Q: The target is a GCN5 family acetyltransferase from Williamsia, possibly just one domain of it, and the binder is a designed protein of 63 residues. Target sequence: MTWETHPVTPDRFEDFADVINPNRRATHCWCLSHRIRLREIEELGEGSREQAMRRLTEREHPPGVVAYRDGVPVGWCNIGPRSEITRLVNSKLIRPVDDVAVWSIVCVVVRGGHRKQGVAGQVIDGAVEYARRAGAPAVEAYPVDPPGRMDTTMAFVGTRRMFAASGFEVIGETDAVASKMPRLVMRRDLT
Starting binder sequence: MLLRLRRKKNGDEVVAEVTYHEKVGVYVVYVTYRYADGTTHSDWDEFDDLEEAIAEARFVVNQ

Predicted structure:
Amino acid sequence: MTWETHPVTPDRFEDFADVINPNRRATHCWCLSHRIRLREIEELGEGSREQAMRRLTEREHPPGVVAYRDGVPVGWCNIGPRSEITRLVNSKLIRPVDDVAVWSIVCVVVRGGHRKQGVAGQVIDGAVEYARRAGAPAVEAYPVDPPGRMDTTMAFVGTRRMFAASGFEVIGETDAVASKMPRLVMRRDLT
Amino acid sequence: MLLRLRRKKNGDEVVAEVTYHEKVGVYVVYVTYRYADGTTHSDWDEFDDLEEAIAEARFVVNQ
Repeated sequence: MTWETHPVTPDRFEDFADVINPNRRATHCWCLSHRIRLREIEELGEGSREQAMRRLTEREHPPGVVAYRDGVPVGWCNIGPRSEITRLVNSKLIRPVDDVAVWSIVCVVVRGGHRKQGVAGQVIDGAVEYARRAGAPAVEAYPVDPPGRMDTTMAFVGTRRMFAASGFEVIGETDAVASKMPRLVMRRDLT
Repeated sequence: MLLRLRRKKNGDEVVAEVTYHEKVGVYVVYVTYRYADGTTHSDWDEFDDLEEAIAEARFVVNQ
């Protein structure tokens, strides 16, 4: 079993699409929710959202990583410099805890049919390595802390347990919620 | 919850909810899409002005 994780460069867009939109639904948001305002997504309409996401893959810092198991795309993690994640820059609910120029994980997706196979841990570790290679001083995530296993659409933010398994530590709480649970601030120092 | 709008079209459903976060003093629009094939998607955004939040909720459900 071979794991690989790679930034979503333009040549990997179809692999990313296989993870997050396997049915190629025209109305899919393409994980833009973190990178542009809700109104902007809505005004783009069908098809244009895909092109907007393709343009993000052309940036100096592609907007995340795709995890592969034996060459098959199975996981996605939306990560980048916090300063490039518009929803975080503008948020009053998820504010910076200090002046560290962190990279932020804002979404983790395990491809349907690949649960309980270690995909989340692999794609989070791969996202951390992407940030490390780019010189990030730390990585943050803003998960919830459910009492048990959680499997809801609002759980794309991940769980405390998932990030703790990848060496993140709780350093605070946000004022945001997901699935009616407070979202935490968890950080992994890379220095 | 200040407002909840729902629209069904062609087997798809969208719900937009406007709420106010009292501690922070910001309006939040939560959107849930339920597609005919049973899949769902959620999104949200923050607004300083109630009228902006209401306008967004109306825009989303009337697409």
How does the starting design sit on the target?

A: It lays a sheet and one helix across the target. On strand 4, Asp43 pairs with target Arg87, Asp45 with Arg37, and Glu46 reaches Ser91, Lys92 and Leu93. Lys23, in a loop, pairs with target Asp175, while Val24 and Val26 cover Lys92 and Leu93. On the helix, Glu56 pairs with target Arg39 and Phe59 lies over Arg39, Glu42 and Glu43. Nothing here has been tested in the lab: the structures are modelled, and each effect on binding is a model's prediction. Every variant is compared with the parent sequence, meaning the best design so far.

Q: Take D43S/E46S, both on strand 4. Asp43 hydrogen-bonds to target Ser33, packs against Ser33 and Leu38, and pairs with Arg87. Glu46 hydrogen-bonds to Ser91 and to the backbone of Lys92, and packs on Ser91 and Leu93. Gain, loss or neutral?

A: Loss, by prediction, so the parent sequence stays. Ser43 keeps only the hydrogen bond to Ser33, and Ser46 merely grazes Arg37 and Lys92. Serine is probably too short to replace what Glu46 does, though the pair doesn't show which edit costs more.

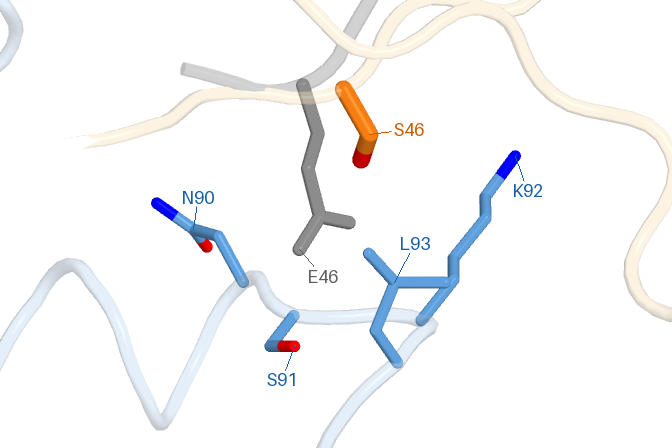
Close-up of E46S, with the old side chain in gray, the new one in orange and target residues Asn90, Ser91, Lys92 and Leu93 in blue. Throughout, dashed lines are the polar contacts of just the one model drawn; the description keeps to bonds found in a majority of the models.

Q: Next is V26Y/Y33W, on strand 3. Val26 packs on target Lys92 and Leu93, and Tyr33 hydrogen-bonds to Glu42. Does this variant lose affinity for the target?

A: Yes, a loss of affinity is predicted, and neither edit is kept. Tyr26 still covers Lys92 but leaves Leu93, and Trp33 packs on Glu42 without the hydrogen bond. Nearby, binder Asp48 loses its salt bridge with Lys92; that lost charge pairing may contribute.

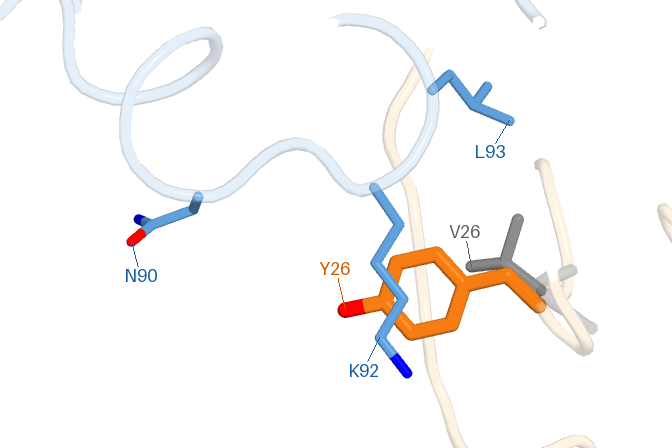
Close-up of V26Y beside target residues Asn90, Lys92 and Leu93.

Q: How does Y30F/F47M look for binding? Tyr30, on strand 3, only brushes target Val177, and Phe47, on strand 4, only brushes Arg37.

A: Poor: binding is predicted to weaken, and the parent sequence is unchanged. Neither new side chain holds a steady contact, and the whole binder shifts. Asp12 gains a salt bridge with target Arg25, while Asp45 stops packing on Arg37. These contacts don't clearly explain the result, since both original residues were marginal.

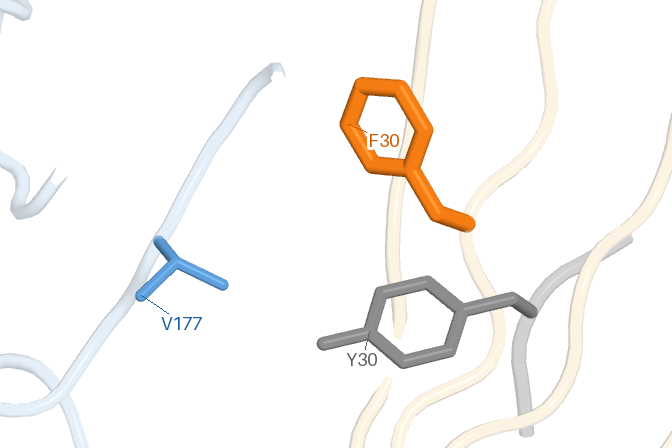
Close-up of Y30F beside target residue Val177.

Q: Is S42E/D43F a gain-of-affinity variant? Ser42 has only a glancing contact with target Thr153. Asp43 has the Ser33, Leu38 and Arg87 contacts already described.

A: Yes, affinity is predicted to improve, and both edits join the parent sequence. Phe43 packs on Cys29, Cys31, Ser33 and His34, and Glu42 hydrogen-bonds to Ser179. The binder also shifts, bringing Asp12 into a salt bridge with Arg25 and Tyr33 onto Cys29. A large aromatic ring plausibly covers this loop better than a small charged group, even at the cost of the Arg87 salt bridge. The share owed to Glu42 is unknown.

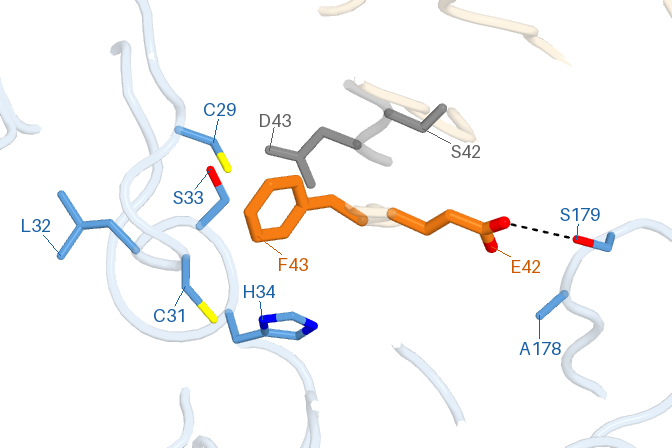
Close-up of S42E/D43F beside target residues Cys29, Cys31, Leu32, Ser33, His34, Ala178 and Ser179.

Q: From that new parent sequence, V28W/F43L enlarges one side chain and trims another. Val28, on strand 3, packs on target Leu93; Phe43 packs on Cys29, Cys31, Ser33 and His34. Is it a gain, a loss or neutral?

A: A large predicted loss, so Val28 and Phe43 remain. Trp28 packs on both Leu93 and Val177, but Leu43 gives up Cys31 and His34 while picking up Leu38. Tyr33 also leaves Cys29. Leucine's smaller, non-aromatic side chain may cover the loop less well, though the tryptophan could share the blame.

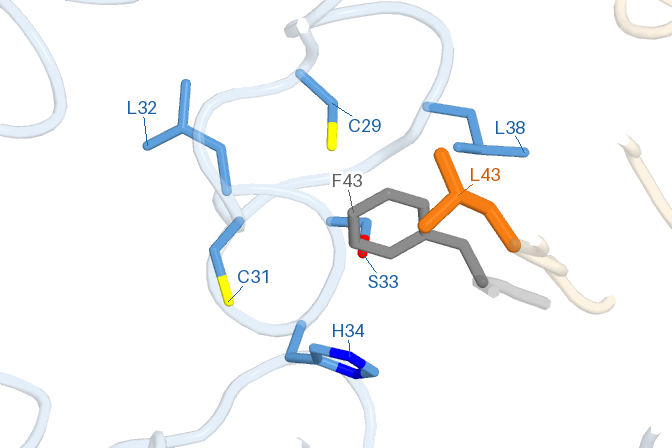
Close-up of F43L beside target residues Cys29, Cys31, Leu32, Ser33, His34 and Leu38.

Q: Does N10Y/Y35F lose affinity? Asn10, in a loop, makes a backbone hydrogen bond to target Arg25. Tyr35, on strand 3, packs on His28 and hydrogen-bonds to the backbone of Cys29.

A: No, affinity is predicted to be about the same, and the parent sequence stands. Tyr10 keeps the backbone bond and adds packing on Arg25. Phe35 keeps its packing on His28 but, lacking a hydroxyl, loses the bond to Cys29. The new packing may offset the lost bond.

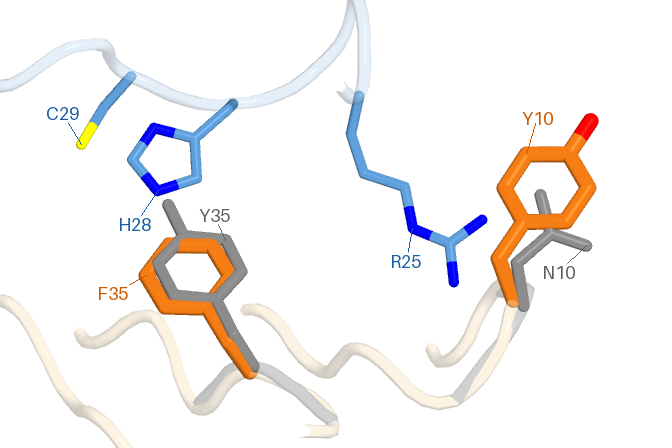
Close-up of N10Y/Y35F beside target residues Arg25, His28 and Cys29.

Q: How does Y30F/F59N look? In this parent sequence Tyr30 packs on target Val177, and Phe59, on the helix, packs on Leu38, Arg39 and Glu42.

A: Unfavorable: the model predicts weaker binding, and neither edit is adopted. Phe30 still packs on Val177, whereas Asn59 touches only Glu42. A small polar side chain likely covers this patch less well than a phenyl ring, but the losing Y30F edit is present here too, so the cause isn't isolated.

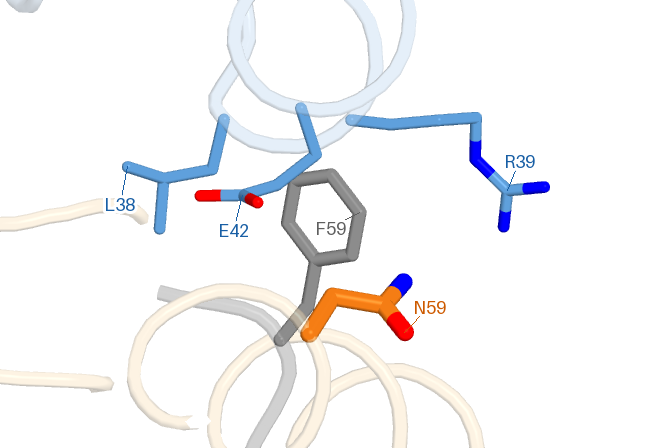
Close-up of F59N beside target residues Leu38, Arg39 and Glu42.

Q: Would E46Q/F59Y be a gain of affinity? Glu46 hydrogen-bonds to target Ser91 and to the backbone of Lys92, and packs on Ser91 and Leu93. Phe59 has the Leu38, Arg39 and Glu42 contacts just mentioned.

A: No, it is predicted to reduce affinity, and both original residues stay. Gln46 hydrogen-bonds to the backbones of Asn90 and Lys92 but loses its packing on Leu93. Tyr59 keeps Leu38 and Arg39 and hydrogen-bonds to Glu42. One likely cost is the negative charge that glutamine lacks near Lys92.

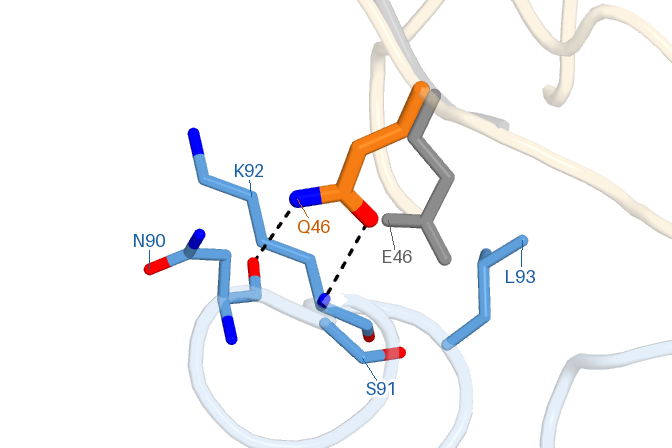
Close-up of E46Q beside target residues Asn90, Ser91, Lys92 and Leu93.

Q: Now Y35A/E56N. Tyr35 packs on target His28 and hydrogen-bonds to the backbone of Cys29; Glu56, on the helix, forms a salt bridge with Arg39. Gain, loss or neutral?

A: The prediction is a loss, leaving the parent sequence as it was. Ala35 just grazes Arg25. Asn56 packs on Leu38 and hydrogen-bonds to the backbone of Arg39, but has no charge to pair with that arginine. Either the missing ring or the missing charge could be responsible.

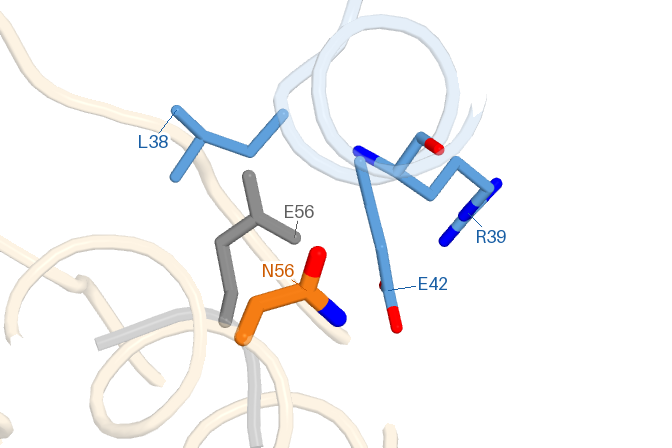
Close-up of E56N beside target residues Leu38, Arg39 and Glu42.

Q: Does H41I/E56Y lose affinity for the target? His41, on strand 4, packs on target Cys29, Cys31 and Phe156, and Glu56 again pairs with Arg39.

A: Yes, affinity is predicted to drop, and the edits are set aside. Ile41 packs on Ile20 and Cys29 but leaves Cys31 and Phe156. Tyr56 packs on Leu38 without the salt bridge. As with asparagine, a neutral residue at 56 can't pair with Arg39, which may be part of the cost.

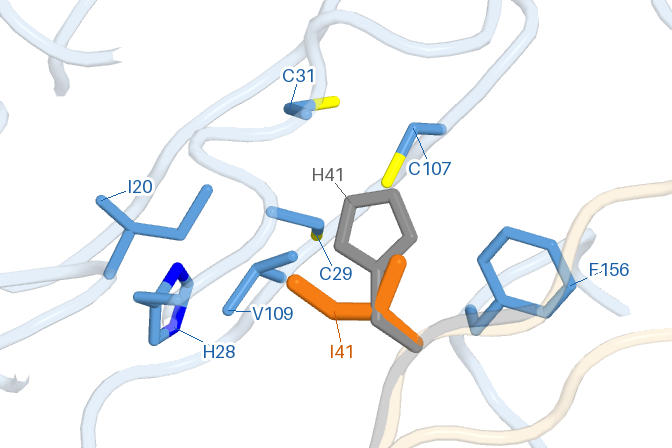
Close-up of H41I beside target residues Ile20, His28, Cys29, Cys31, Cys107, Val109 and Phe156.

Q: How does F43L/F47V look for binding? Phe43 packs on target Cys29, Cys31, Ser33 and His34, and Phe47 packs on Arg37.

A: Very poor: a large loss is predicted, and both phenylalanines stay. Leu43 holds on to Ser33 alone, and Val47 has no lasting contact. Reduced side-chain size is a reasonable explanation, although the two edits can't be separated.

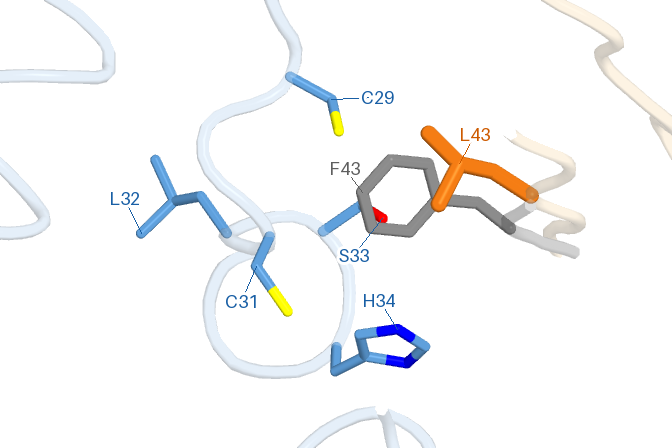
Close-up of F43L beside target residues Cys29, Cys31, Leu32, Ser33 and His34.

Q: Is E42H/W44F a gain-of-affinity variant? Glu42 hydrogen-bonds to target Ser179, and Trp44, also on strand 4, packs on His34, Arg87, Leu88 and Ile94.

A: Yes, binding is predicted to improve, and both edits enter the parent sequence. His42 packs on Phe156 and Val157, while Phe44 packs on Ser91, Leu93 and Ile94. An aromatic ring at 42 probably suits Phe156 better than a charged side chain does. The two edits share the credit.

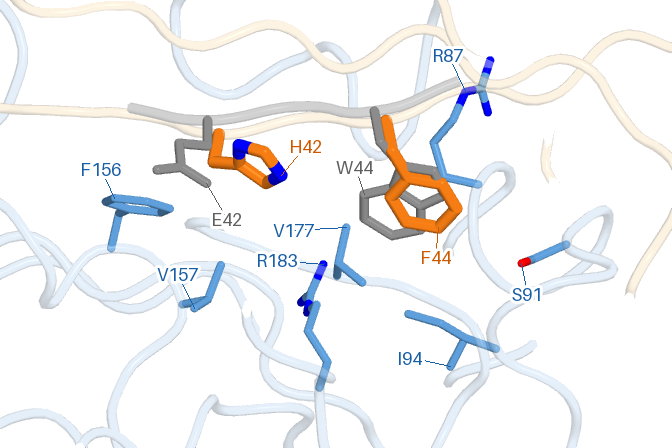
Close-up of E42H/W44F beside target residues Arg87, Ser91, Ile94, Phe156, Val157, Val177 and Arg183.

Q: With His42 and Phe44 in place, consider N10D/H42S. Asn10 makes its backbone hydrogen bond to target Arg25, and His42 packs on Phe156 and Val157. Which label fits: gain, loss or neutral?

A: Loss, and a large one by prediction; the parent sequence holds. Asp10 barely reaches Arg25 despite its opposite charge. Ser42 only skims His34, Thr153 and Phe156, and Phe43 no longer packs on Cys29. Serine is likely too small to replace the histidine ring, but N10D may add to the damage.

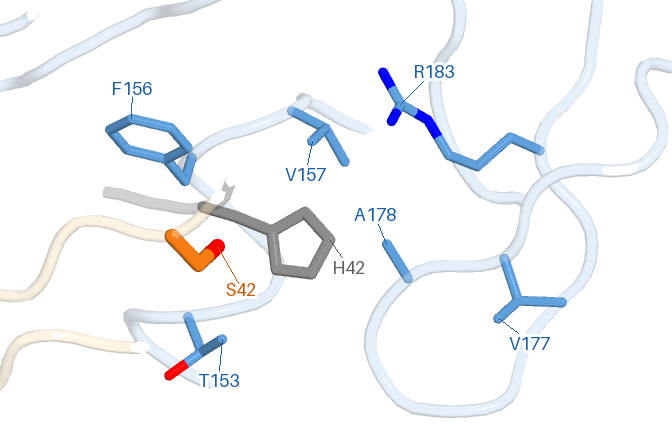
Close-up of H42S beside target residues Thr153, Phe156, Val157, Val177, Ala178 and Arg183.

Q: Does Y30F/F43V lose affinity? Tyr30 packs on target Val177, and Phe43 on Cys29, Cys31, Ser33 and His34.

A: Yes, heavily, according to the model, so neither edit goes forward. Phe30 has no stable contact, and Val43 packs only on Ser33. Valine, like leucine, is smaller than phenylalanine and not aromatic, which may explain much of the loss. Y30F could contribute as well.

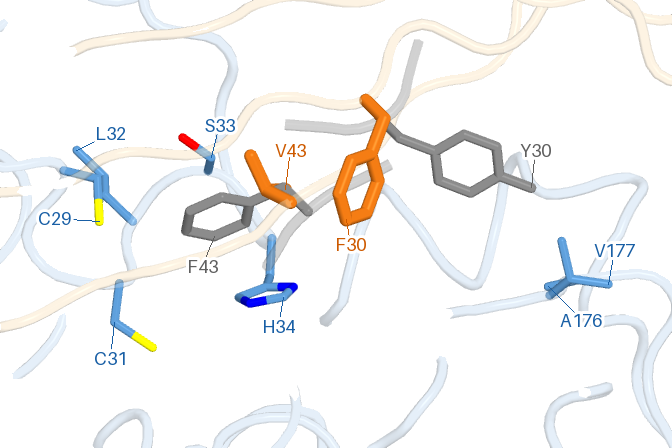
Close-up of Y30F/F43V beside target residues Cys29, Cys31, Leu32, Ser33, His34, Ala176 and Val177.

Q: How does D37L/H41Y look? Asp37, in a loop, packs on target Pro22, and His41 packs on Cys29 and Cys31.

A: Unpromising: binding is predicted to weaken, and the parent sequence is retained. Leu37 still packs on Pro22, and Tyr41 touches more than histidine did, reaching His28, Cys29, Cys31, Cys107 and Val109. Binder Thr40 loses Phe156, but the contacts as a whole don't explain the loss.

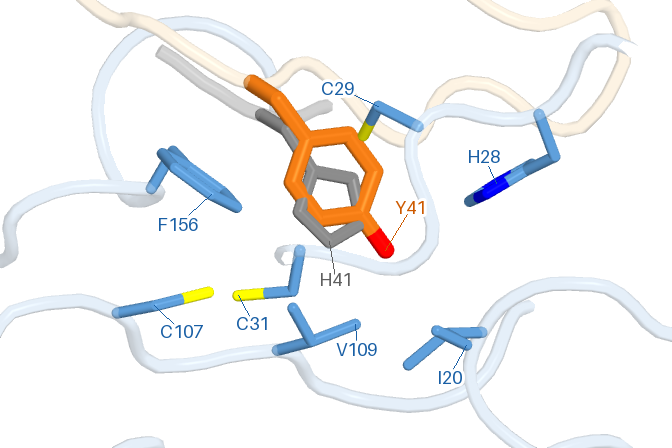
Close-up of H41Y beside target residues Ile20, His28, Cys29, Cys31, Cys107, Val109 and Phe156.

Q: Is D12N/K23F a gain of affinity? Asp12, on strand 2, forms a salt bridge with target Arg25, and Lys23 packs on and pairs with Asp175.

A: No, affinity is predicted to fall sharply, and both charged residues stay. Asn12 and Phe23 barely contact their former partners, and Asn10 loses its backbone bond to Arg25. Removing two salt bridges at once is the likeliest reason, with no way to rank them.

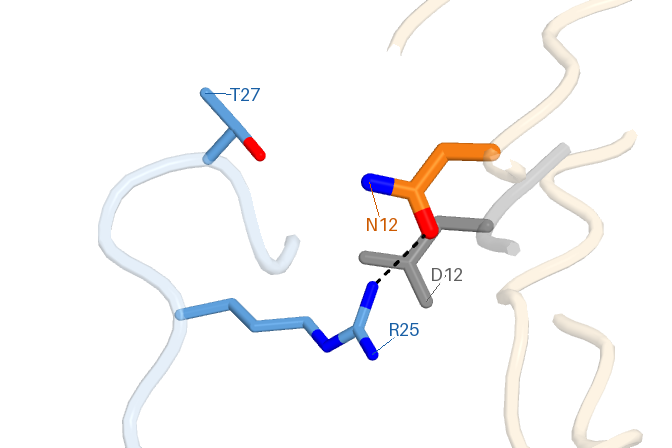
Close-up of D12N beside target residues Arg25 and Thr27.

Q: What about F44Y/Q63F? Phe44 packs on target Ser91, Leu93 and Ile94, and Gln63, near the end of the chain, hydrogen-bonds to Arg49. Gain, loss or neutral?

A: Loss, again predicted to be large, and the parent sequence doesn't change. Tyr44 hydrogen-bonds to Ser91 and keeps Leu93 but gives up Ile94. Phe63 packs on Leu38 and Arg49. The added hydroxyl may suit this partly greasy patch poorly, though Q63F can't be ruled out as a cause.

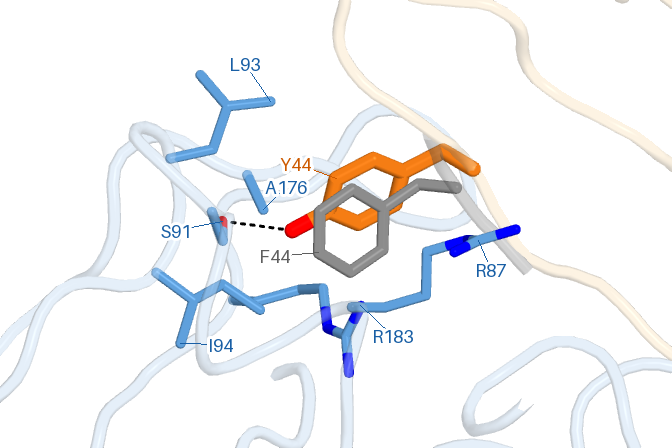
Close-up of F44Y beside target residues Arg87, Ser91, Leu93, Ile94, Ala176 and Arg183.

Q: Does Y33V/E56Y lose affinity? Tyr33 packs on target Cys29, and Glu56 pairs with Arg39.

A: Yes, a large loss is predicted, and neither edit is taken up. Val33 makes no steady contact, and Tyr56 trades the salt bridge for packing on Leu38. The smaller side chain at 33 and the missing charge at 56 are both plausible causes.

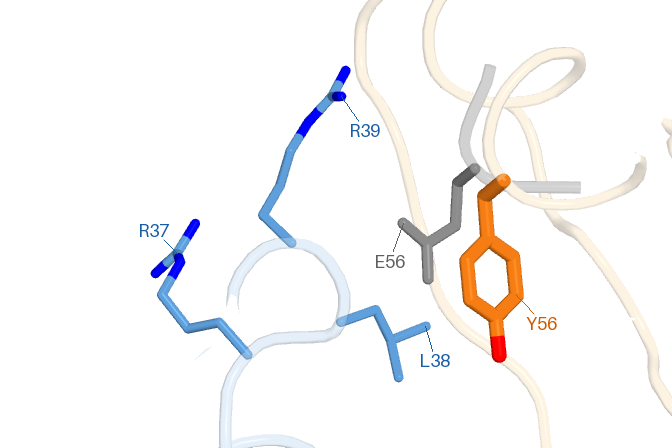
Close-up of E56Y beside target residues Arg37, Leu38 and Arg39.

Q: Which design ends up best?

A: The parent sequence carrying S42H, D43F and W44F, which is predicted to bind far better than the starting design. Final binder sequence: MLLRLRRKKNGDEVVAEVTYHEKVGVYVVYVTYRYADGTTHHFFDEFDDLEEAIAEARFVVNQ

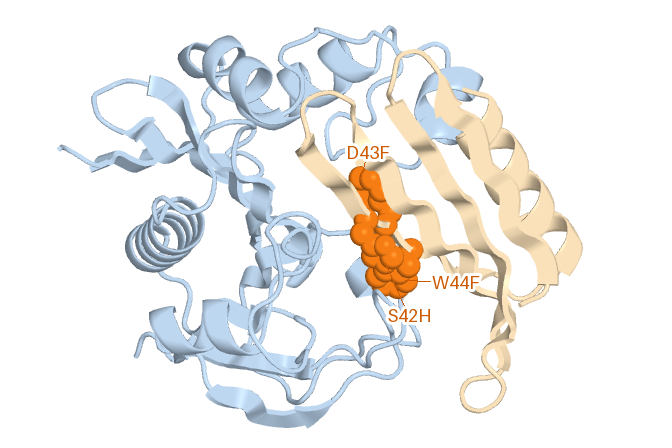
The whole final complex, with the target in pale blue, the binder in pale orange and the side chains that differ from the start as orange spheres.

Q: What does this target want from a binder?

A: The predictions favor an aromatic stretch on strand 4, framed by charged residues. Phenylalanine at 43 covers the loop from Cys29 to His34; variants with leucine or valine there fall far behind. Histidine at 42 faces Phe156 and Val157, and phenylalanine at 44 faces Ser91, Leu93 and Ile94. Serine at 42 and tyrosine at 44 both appear in losing variants.

Around that stretch, charges should match their partners: Asp12 with Arg25, Lys23 with Asp175, Glu56 with Arg39. Glu46 belongs beside Ser91 and Lys92, where neither serine nor glutamine does as well. At 35 the ring seems to matter more than the hydroxyl, since phenylalanine comes out about even in its variant and alanine appears in a loss. Tyr33, His41 and Phe59 are also best left alone, as each replacement tried sits in a losing variant.

The things to avoid are shrinking the aromatic residues and neutralizing the paired charges. More contacts alone are no guarantee, as H41Y shows. Because the edits come in pairs, the lessons for single positions remain tentative.